# Shaping a nanobody against an actinomycete thioredoxin

The target is a thioredoxin family protein from Actinomycetes, and the sequence used may be a single domain of it. The binding site covers parts of two helices and the neighbouring loops, with a largely hydrophobic face bordered by charged residues.

Target sequence: MQQQTLRDLGVDPGSRVTLLQFSSAFCAPCRATRRVLAGVAAMVDGVEHLEVDAESHLDAVRALDVTGTPTTLIVAGGEVVQRAGGVPTRAQVLAAVAKTLESA

The binder is a nanobody of 120 residues, numbered sequentially along its chain rather than by an antibody convention.

Starting sequence: EVQLVESGGGLVQAGGSLRLSCAASGFIFSNLVVTWYRQAPGKEREWVAAILPGGGTIYADSVKGRFTISRDNSKNTVYLQMNSLKPEDTAVYYCNVFDERSFDPEADYWGQGTQVTVSS

The predicted pose of the binder on its target:
Amino acid sequence: MQQQTLRDLGVDPGSRVTLLQFSSAFCAPCRATRRVLAGVAAMVDGVEHLEVDAESHLDAVRALDVTGTPTTLIVAGGEVVQRAGGVPTRAQVLAAVAKTLESA
Amino acid sequence: EVQLVESGGGLVQAGGSLRLSCAASGFIFSNLVVTWYRQAPGKEREWVAAILPGGGTIYADSVKGRFTISRDNSKNTVYLQMNSLKPEDTAVYYCNVFDERSFDPEADYWGQGTQVTVSS
């Protein structure tokens, strides 16, 4: 179920790590999160950033147990391997990416 | 006043090794995320490797297994050991730092770069 939901959202199965962000329209912290995640994805090869509007994807929100915005899911191998609410720092995202790549 | 100085570049034959250094001054070094990038003529700058304050490392696929990033906090220096060099590794190598615990955690700093040339 989660694998198909992730694919339906556009997660590229060829990416080593996907930074999957759930956002809403009235969410200044979501804009800050976008900048951080997009920056890391541009920096590290094989990392993609995918931003999803939570209000237009309620089935995915329910299926992935997303409880607020911004929420970041770290996806590798078709699975959610880590999640966090709120606005991360670049170093926090890089640490999560490093850990995910080591576990592969 | 902050300063980053790369060194250790040069001309080497394919299969050879070089060790690059990035010496940082004016920073709280133990807080730094240090990243190596490279840029070949006519190409976009590409990320090579990063080392985190906690010692975690990340490598681009093209260099994994051949390059090793390390840090020596007593010398305020990050190293990039480059083994099994190939002609496609030819580029100017830059170090980049940021300190997420500083007043401006989004500010990045770049060195001037050091040339690495790998002949076939």
């Amino acid at each position: 179920m989660q694998q198909q939901t992730l694919r339906d959202l556009g997660v590229d199965p060829g990416s080593r790590v996907t930074l999957l962000q759930f956002s809403s329209a009235f969410c200044a912290p979501c804009r800050a999160t976008r900048r951080v995640l997009a920056g890391v994805a541009a920096m590290v090869d094989g990392v993609e950033h995918l931003e999803v509007d939570a209000e237009s994807h309620l089935d995915a929100v329910r299926a992935l147990d997303v409880t607020g915005t911004p929420t970041t899911l770290i996806v590798a191998g078709g699975e959610v391997v880590q999640r966090a609410g709120g606005v991360p720092t670049r170093a926090q995202v890089l640490a999560a990416v490093a850990k995910t790549l080591e576990s592969a | 006043e902050v300063q980053l100085v790369e060194s250790g570049g040069g001309l080497v034959q394919a299969g050879g090794s070089l060790r690059l250094s990035c010496a940082a001054s004016g920073f709280i070094f133990s807080n730094l995320v240090v990243t190596w990038y490279r840029q070949a003529p006519g190409k976009e700058r590409e990320w090579v490797a990063a080392i985190l304050p906690g010692g975690g490392t990340i490598y681009a696929d093209s260099v994994k297994g051949r390059f090793t990033i390390s840090r020596d906090n007593s010398k305020n220096t990050v190293y990039l050991q480059m083994n099994s060099l190939k002609p496609e590794d030819t580029a100017v190598y830059y170090c980049n730092v940021f300190d997420e615990r500083s007043f401006d955690p989004e500010a990045d700093y770049w060195g001037q770069g050091t040339q690495v040339t790998v002949s076939s």

None of these nanobodies has been made or assayed, so every structure and binding effect is a prediction.

At the start, binder W47 lies against target M43 and V44, while binder L52 and I58 cover the helix bearing target L94, A95 and A98. The binder's CDR3 loop runs past target T89, R90 and A91. Two salt bridges join binder D61 to target R16 and binder D108 to target R90. Each variant is built on the current lead, the best design so far, and compared with it. All substitutions are in the binder.

## The CDR1 and CDR3 loops

N31R replaces a CDR1 asparagine that has no steady contact with the target. The modelled interaction gets stronger, and N31R is carried forward. The arginine makes no steady contact either, but CDR3 gains hydrogen bonds: a backbone bond between E100 and target T89, and bonds from S102 to target R90, including one between their backbones. The benefit seems indirect, perhaps through the way the loops settle.

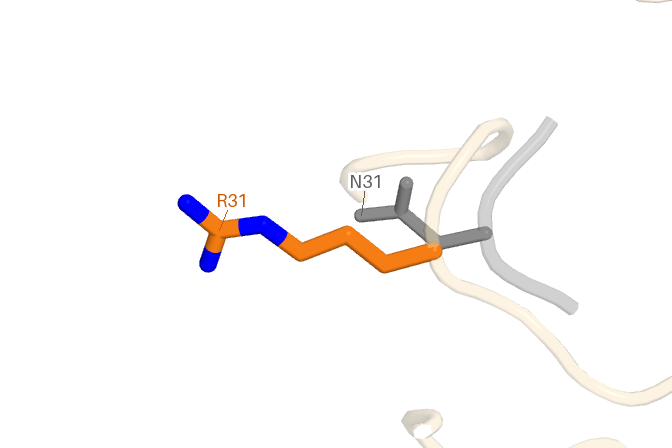
N31R, with no target residue near enough to draw, in the close-up colours of gray for the old side chain, orange for the new and blue for the target. Only one of the repeated predictions is pictured each time, with dashes for its possible hydrogen bonds; the discussion ignores those that don't recur across predictions.

D104S shortens and neutralizes a CDR3 aspartate that shares a backbone hydrogen bond with target R90. The modelled interaction becomes much weaker, and the nanobody no longer has a reliable placement. The aspartate may hold the loop in shape or complement the nearby positive charge, although without a pose neither idea can be checked.

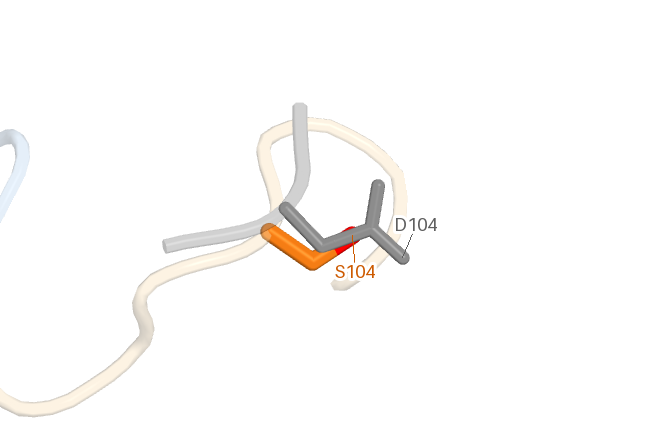
D104S, with no target residue close enough to be shown.

## CDR2 and the helix around target L94

I58L moves the branch point of a CDR2 side chain that rests on target L94 and A98. The modelled interaction is essentially unchanged, so the current lead stays. Leucine keeps both contacts and reaches target V44, and binder D61 gains a backbone hydrogen bond with target D45. However, S102 loses one of its bonds to target R90, and the gains and loss may cancel.

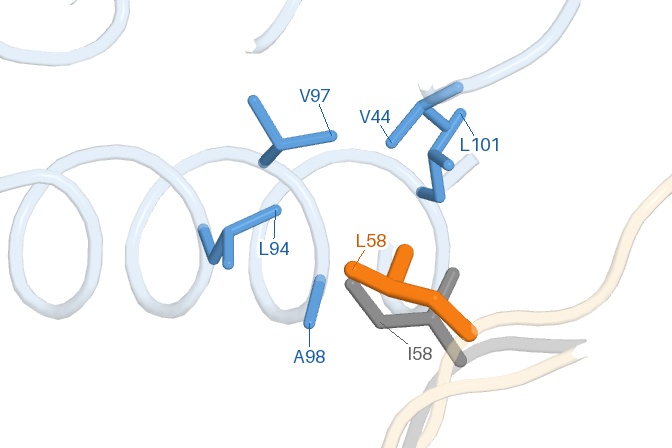
I58L among target V44, L94, V97, A98 and L101.

I58L+R101D pairs the same substitution with a charge reversal in CDR3, where R101 only grazes target T89. This time the modelled interaction gets much stronger, and both substitutions enter the current lead. L58 now lies against target L94, V97 and A98, while D101 still only brushes T89.

Since I58L alone makes little difference, the gain points to R101D, at least when L58 is present. A negative charge plausibly suits a loop passing close to target R90 better than a positive one, even without a direct salt bridge.

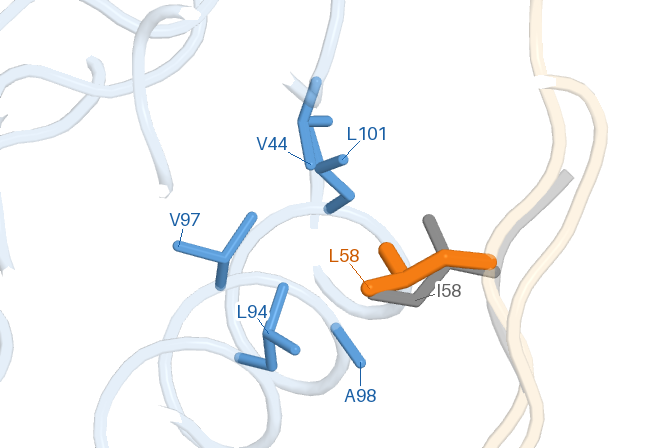
The I58L substitution of this pair, beside target V44, L94, V97, A98 and L101.

## CDR3 along target T89 and R90

S102A+D104E+P105G alters three residues that meet target R90: S102 and D104 through hydrogen bonds, and P105 through packing. The result is a far weaker modelled interaction, with no dependable pose. The variant removes a hydroxyl, lengthens an acidic side chain and swaps rigid proline for flexible glycine. Any of these could unsettle the loop, and their effects cannot be separated.

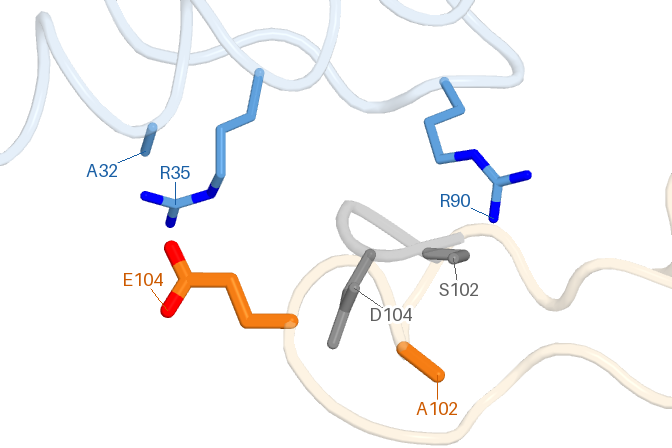
S102A and D104E near target A32, R35 and R90, with the variant laid onto the earlier design's pose.

T57G+S102A removes a CDR2 side chain that just reaches target A98, along with the hydroxyl of the serine bonded to target R90. The modelled interaction weakens, and the nanobody adopts a different pose. G57 has no steady contact, while A102 sits against target Q92 and shares a backbone hydrogen bond with it. Losing the serine may loosen the hold on R90, though the glycine could also contribute.

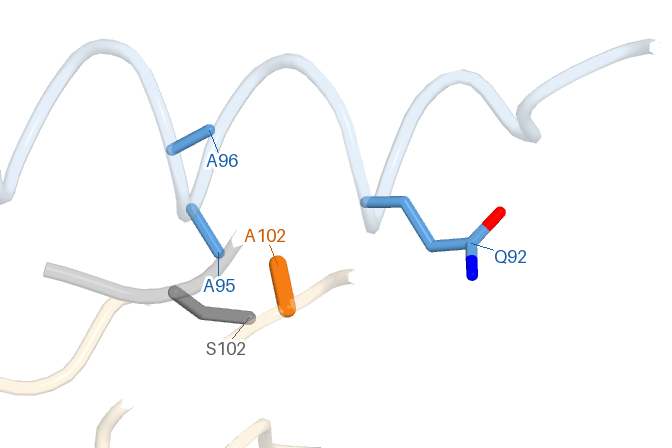
S102A near target Q92, A95 and A96, with the old binder laid onto the new pose.

D101G strips the side chain from the aspartate that lightly touches target T89. The modelled interaction gets much weaker, and the pose shifts. G101 has no steady contact, E100 loses its backbone bond with T89, and S102 loses its backbone pairing with target R90. Binder L58 also leaves target V97, although F98 gains contact with target A91.

Merely being rid of arginine at 101 is therefore not enough. Aspartate probably supplies a useful charge, a less flexible backbone than glycine, or both.

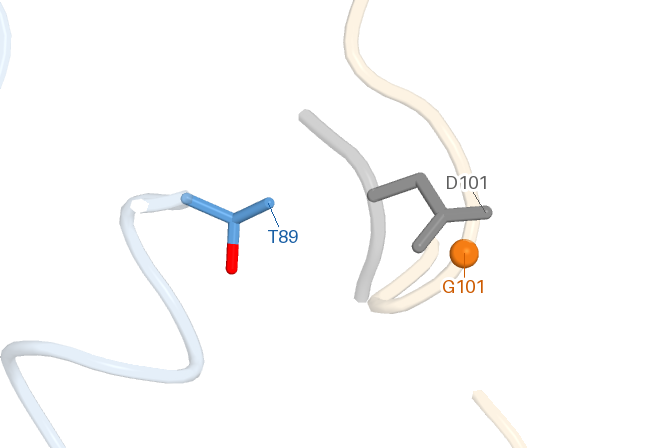
D101G beside target T89.

## The hydrophobic face and its rim

L52I+S102L+D108H changes the leucine on target L94 and A95, the serine bonded to target R90, and the aspartate that forms a salt bridge with R90. The modelled interaction is far weaker, and no convincing pose emerges. Giving up both a hydroxyl and a negative charge beside R90 is a plausible cause, but the reshaped side chain at 52 cannot be cleared.

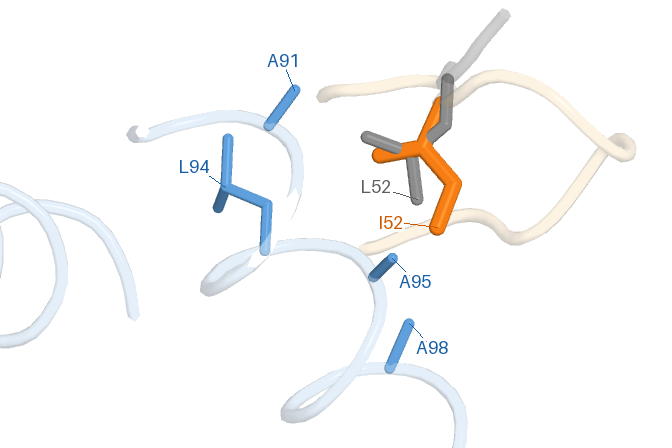
L52I facing target A91, L94, A95 and A98.

L58I+P105G restores the original isoleucine in place of the leucine covering target L94, V97 and A98, and removes the proline resting on target R90. This pair greatly weakens the modelled interaction. I58 keeps L94 and A98 but misses V97, and G105 makes no steady contact. Isoleucine and leucine performed alike earlier, which casts suspicion on a looser loop with glycine. That comparison preceded R101D, however, so position 58 may matter more here.

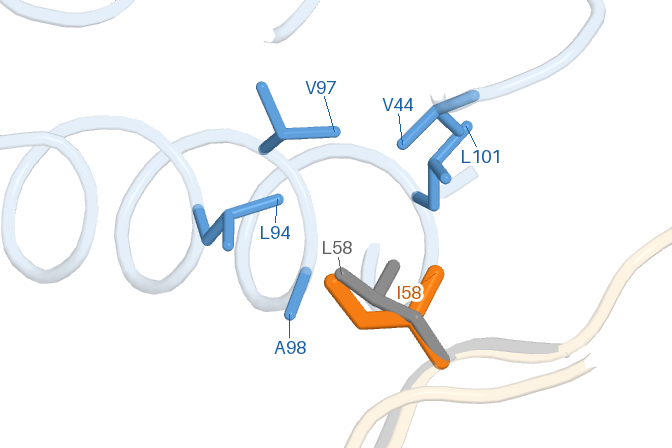
L58I beside target V44, L94, V97, A98 and L101.

F98W+E100R enlarges the ring lying against target R90 and reverses the charge of the residue that shares a backbone bond with target T89. A much weaker modelled interaction follows, without a trustworthy pose. Tryptophan may crowd the interface, and arginine may be repelled by R90. Either could account for the result.

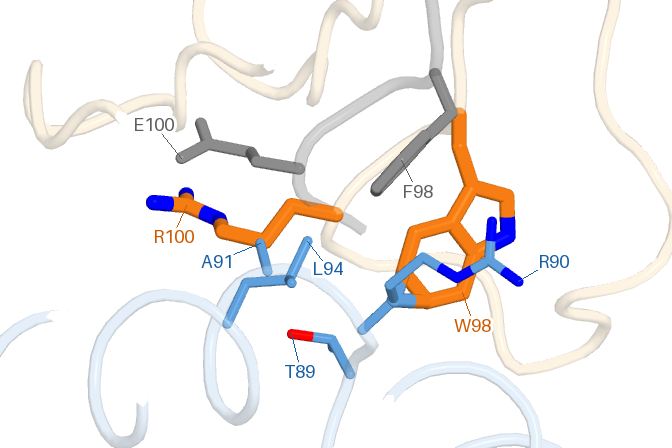
F98W and E100R near target T89, R90, A91 and L94.

L58V+F98D+S102G shrinks three contact residues: the leucine on target L94, V97 and A98, and the phenylalanine and serine that meet target R90. The modelled interaction gets far weaker, and the binder finds no reliable placement. The combined loss of hydrophobic surface and a hydroxyl is a likely cause. Adding an acid near R90 does not rescue this combination.

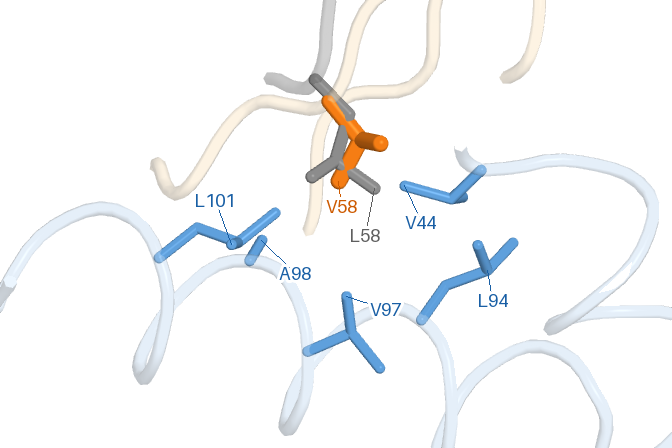
L58V among target V44, L94, V97, A98 and L101.

## The middle of CDR3 and its surroundings

V34L+F103Y+A107D changes two residues with no steady target contact, V34 and A107, and a phenylalanine nestled against target V36, V87, P88 and T89. The modelled interaction strengthens, and all three substitutions join the current lead. Y103 touches the same four residues, while L34 and D107 still make no steady contact. The contacts do not explain the gain. Internal packing, the tyrosine hydroxyl or the extra negative charge could each contribute.

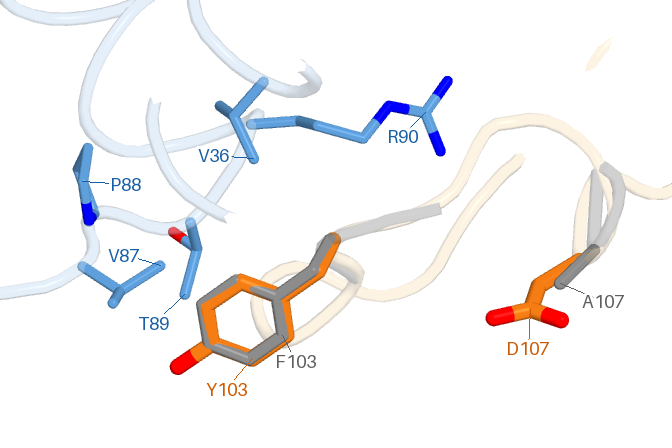
F103Y and A107D with target V36, V87, P88, T89 and R90.

S102D puts an acid in place of the serine that hydrogen-bonds to target R90. The modelled interaction gets weaker. D102 keeps the backbone pairing and even forms a salt bridge with R90, so an apparently attractive contact need not be a gain. Aspartate is costly to remove from water and may repel the loop's many other acids, whereas serine offers a hydrogen bond without adding charge.

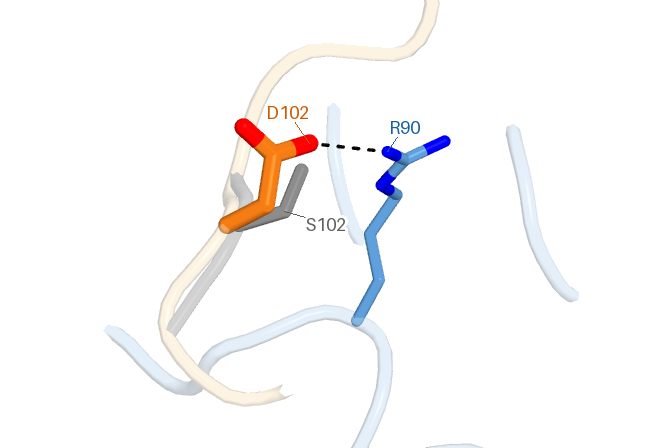
S102D next to target R90.

L52F+E100D+D104Y enlarges the leucine on target L94 and A95, and changes the residues that share backbone bonds with target T89 and R90. Together they make the modelled interaction much weaker. F52 adds target A98, but D100 only skims target T89 and A91, and Y104 just reaches target R35. Binder F98 gains target A91 and L94, while L58 loses target L94 and V97, and S102 loses its backbone pairing with R90. The new packing apparently cannot offset the disruption on both sides of the interface.

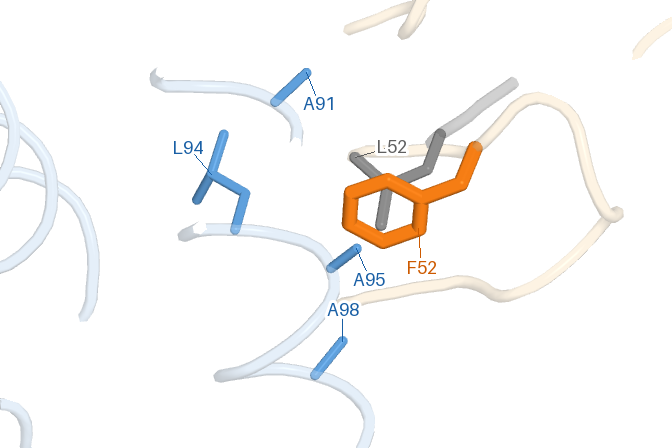
L52F against target A91, L94, A95 and A98.

S102A+Y103H removes the hydroxyl of the serine bonded to target R90 and shrinks the ring covering target V36, V87, P88 and T89. Here the modelled interaction weakens sharply. A102 retains one backbone bond with R90, and H103 touches only target A32 and V36. Binder E100 and D104 lose their backbone bonds, and L58 loses target V97, although F98 picks up target M43, A91 and L94. The smaller, more polar histidine may anchor the loop poorly, but S102A could share the blame.

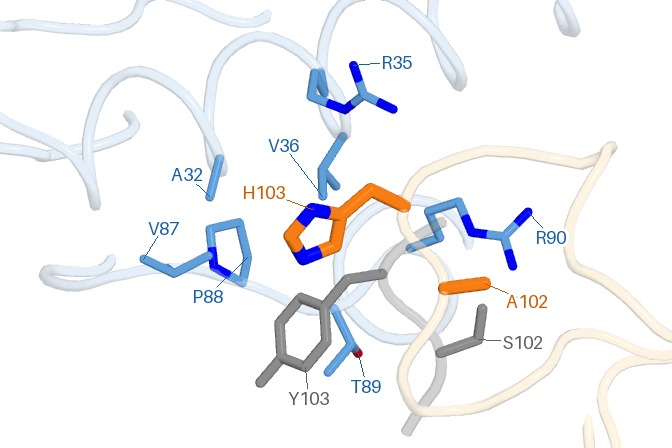
Y103H and S102A near target A32, R35, V36, V87, P88, T89 and R90.

P105D replaces the proline resting on target R90 with an acid. The modelled interaction stays about as strong, and the current lead is kept. D105 only grazes R90, so proline's packing appears dispensable, perhaps because a favourable charge compensates. This tolerance need not extend to glycine, which is much more flexible.

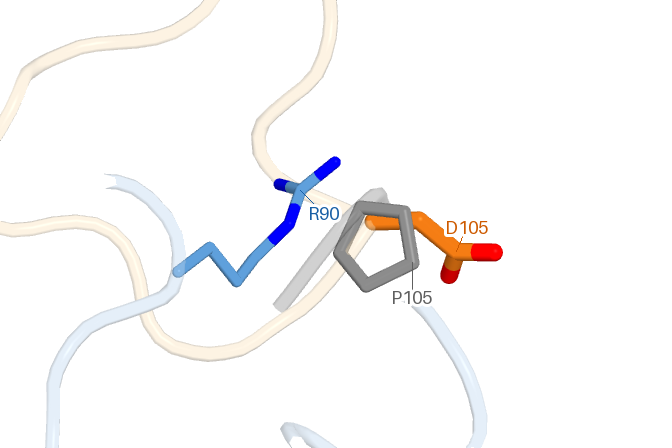
P105D beside target R90.

## What this target wants

The best design carries N31R+V34L+I58L+R101D+F103Y+A107D. Its modelled interaction is much stronger than that of the starting nanobody, and its interface is predicted with confidence.

Final sequence: EVQLVESGGGLVQAGGSLRLSCAASGFIFSRLVLTWYRQAPGKEREWVAAILPGGGTLYADSVKGRFTISRDNSKNTVYLQMNSLKPEDTAVYYCNVFDEDSYDPEDDYWGQGTQVTVSS

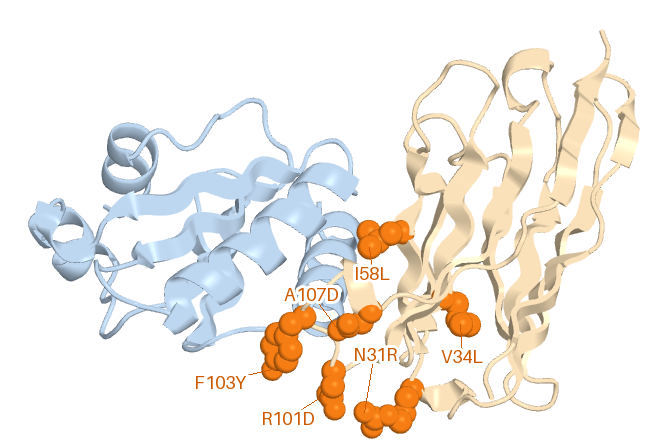
The final complex, with the target pale blue, the binder pale orange and side chains that differ from the start as orange spheres.

The predictions favor hydrophobic cover for the target's helical face: binder W47 on target M43 and V44, L52 on target L94 and A95, and L58 on target L94, V97 and A98. They also favor a phenylalanine or tyrosine at binder 103, against target V36, V87, P88 and T89. At the edge, binder D61 retains its salt bridge with target R16, despite lying close to the like charge of target D45.

Target R90 is the centre of the polar contacts. The favored CDR3 surrounds it with F98 for packing, a small neutral serine at 102 and D104 for hydrogen bonds, and D108 for a salt bridge, while E100 holds target T89. Aspartate is preferred at 101 despite little direct contact, and 105 accepts proline or aspartate.

The predictions argue against arginine or glycine at binder 101, aspartate at 102 and serine at 104. Other replacements of S102, glycine at 105, histidine at 103 and changes at 98 or 100 also call for caution, though they appear only in combinations. Overall, the models favor an acidic CDR3 that keeps its backbone bonds to target T89 and R90, with each added charge judged by where it sits.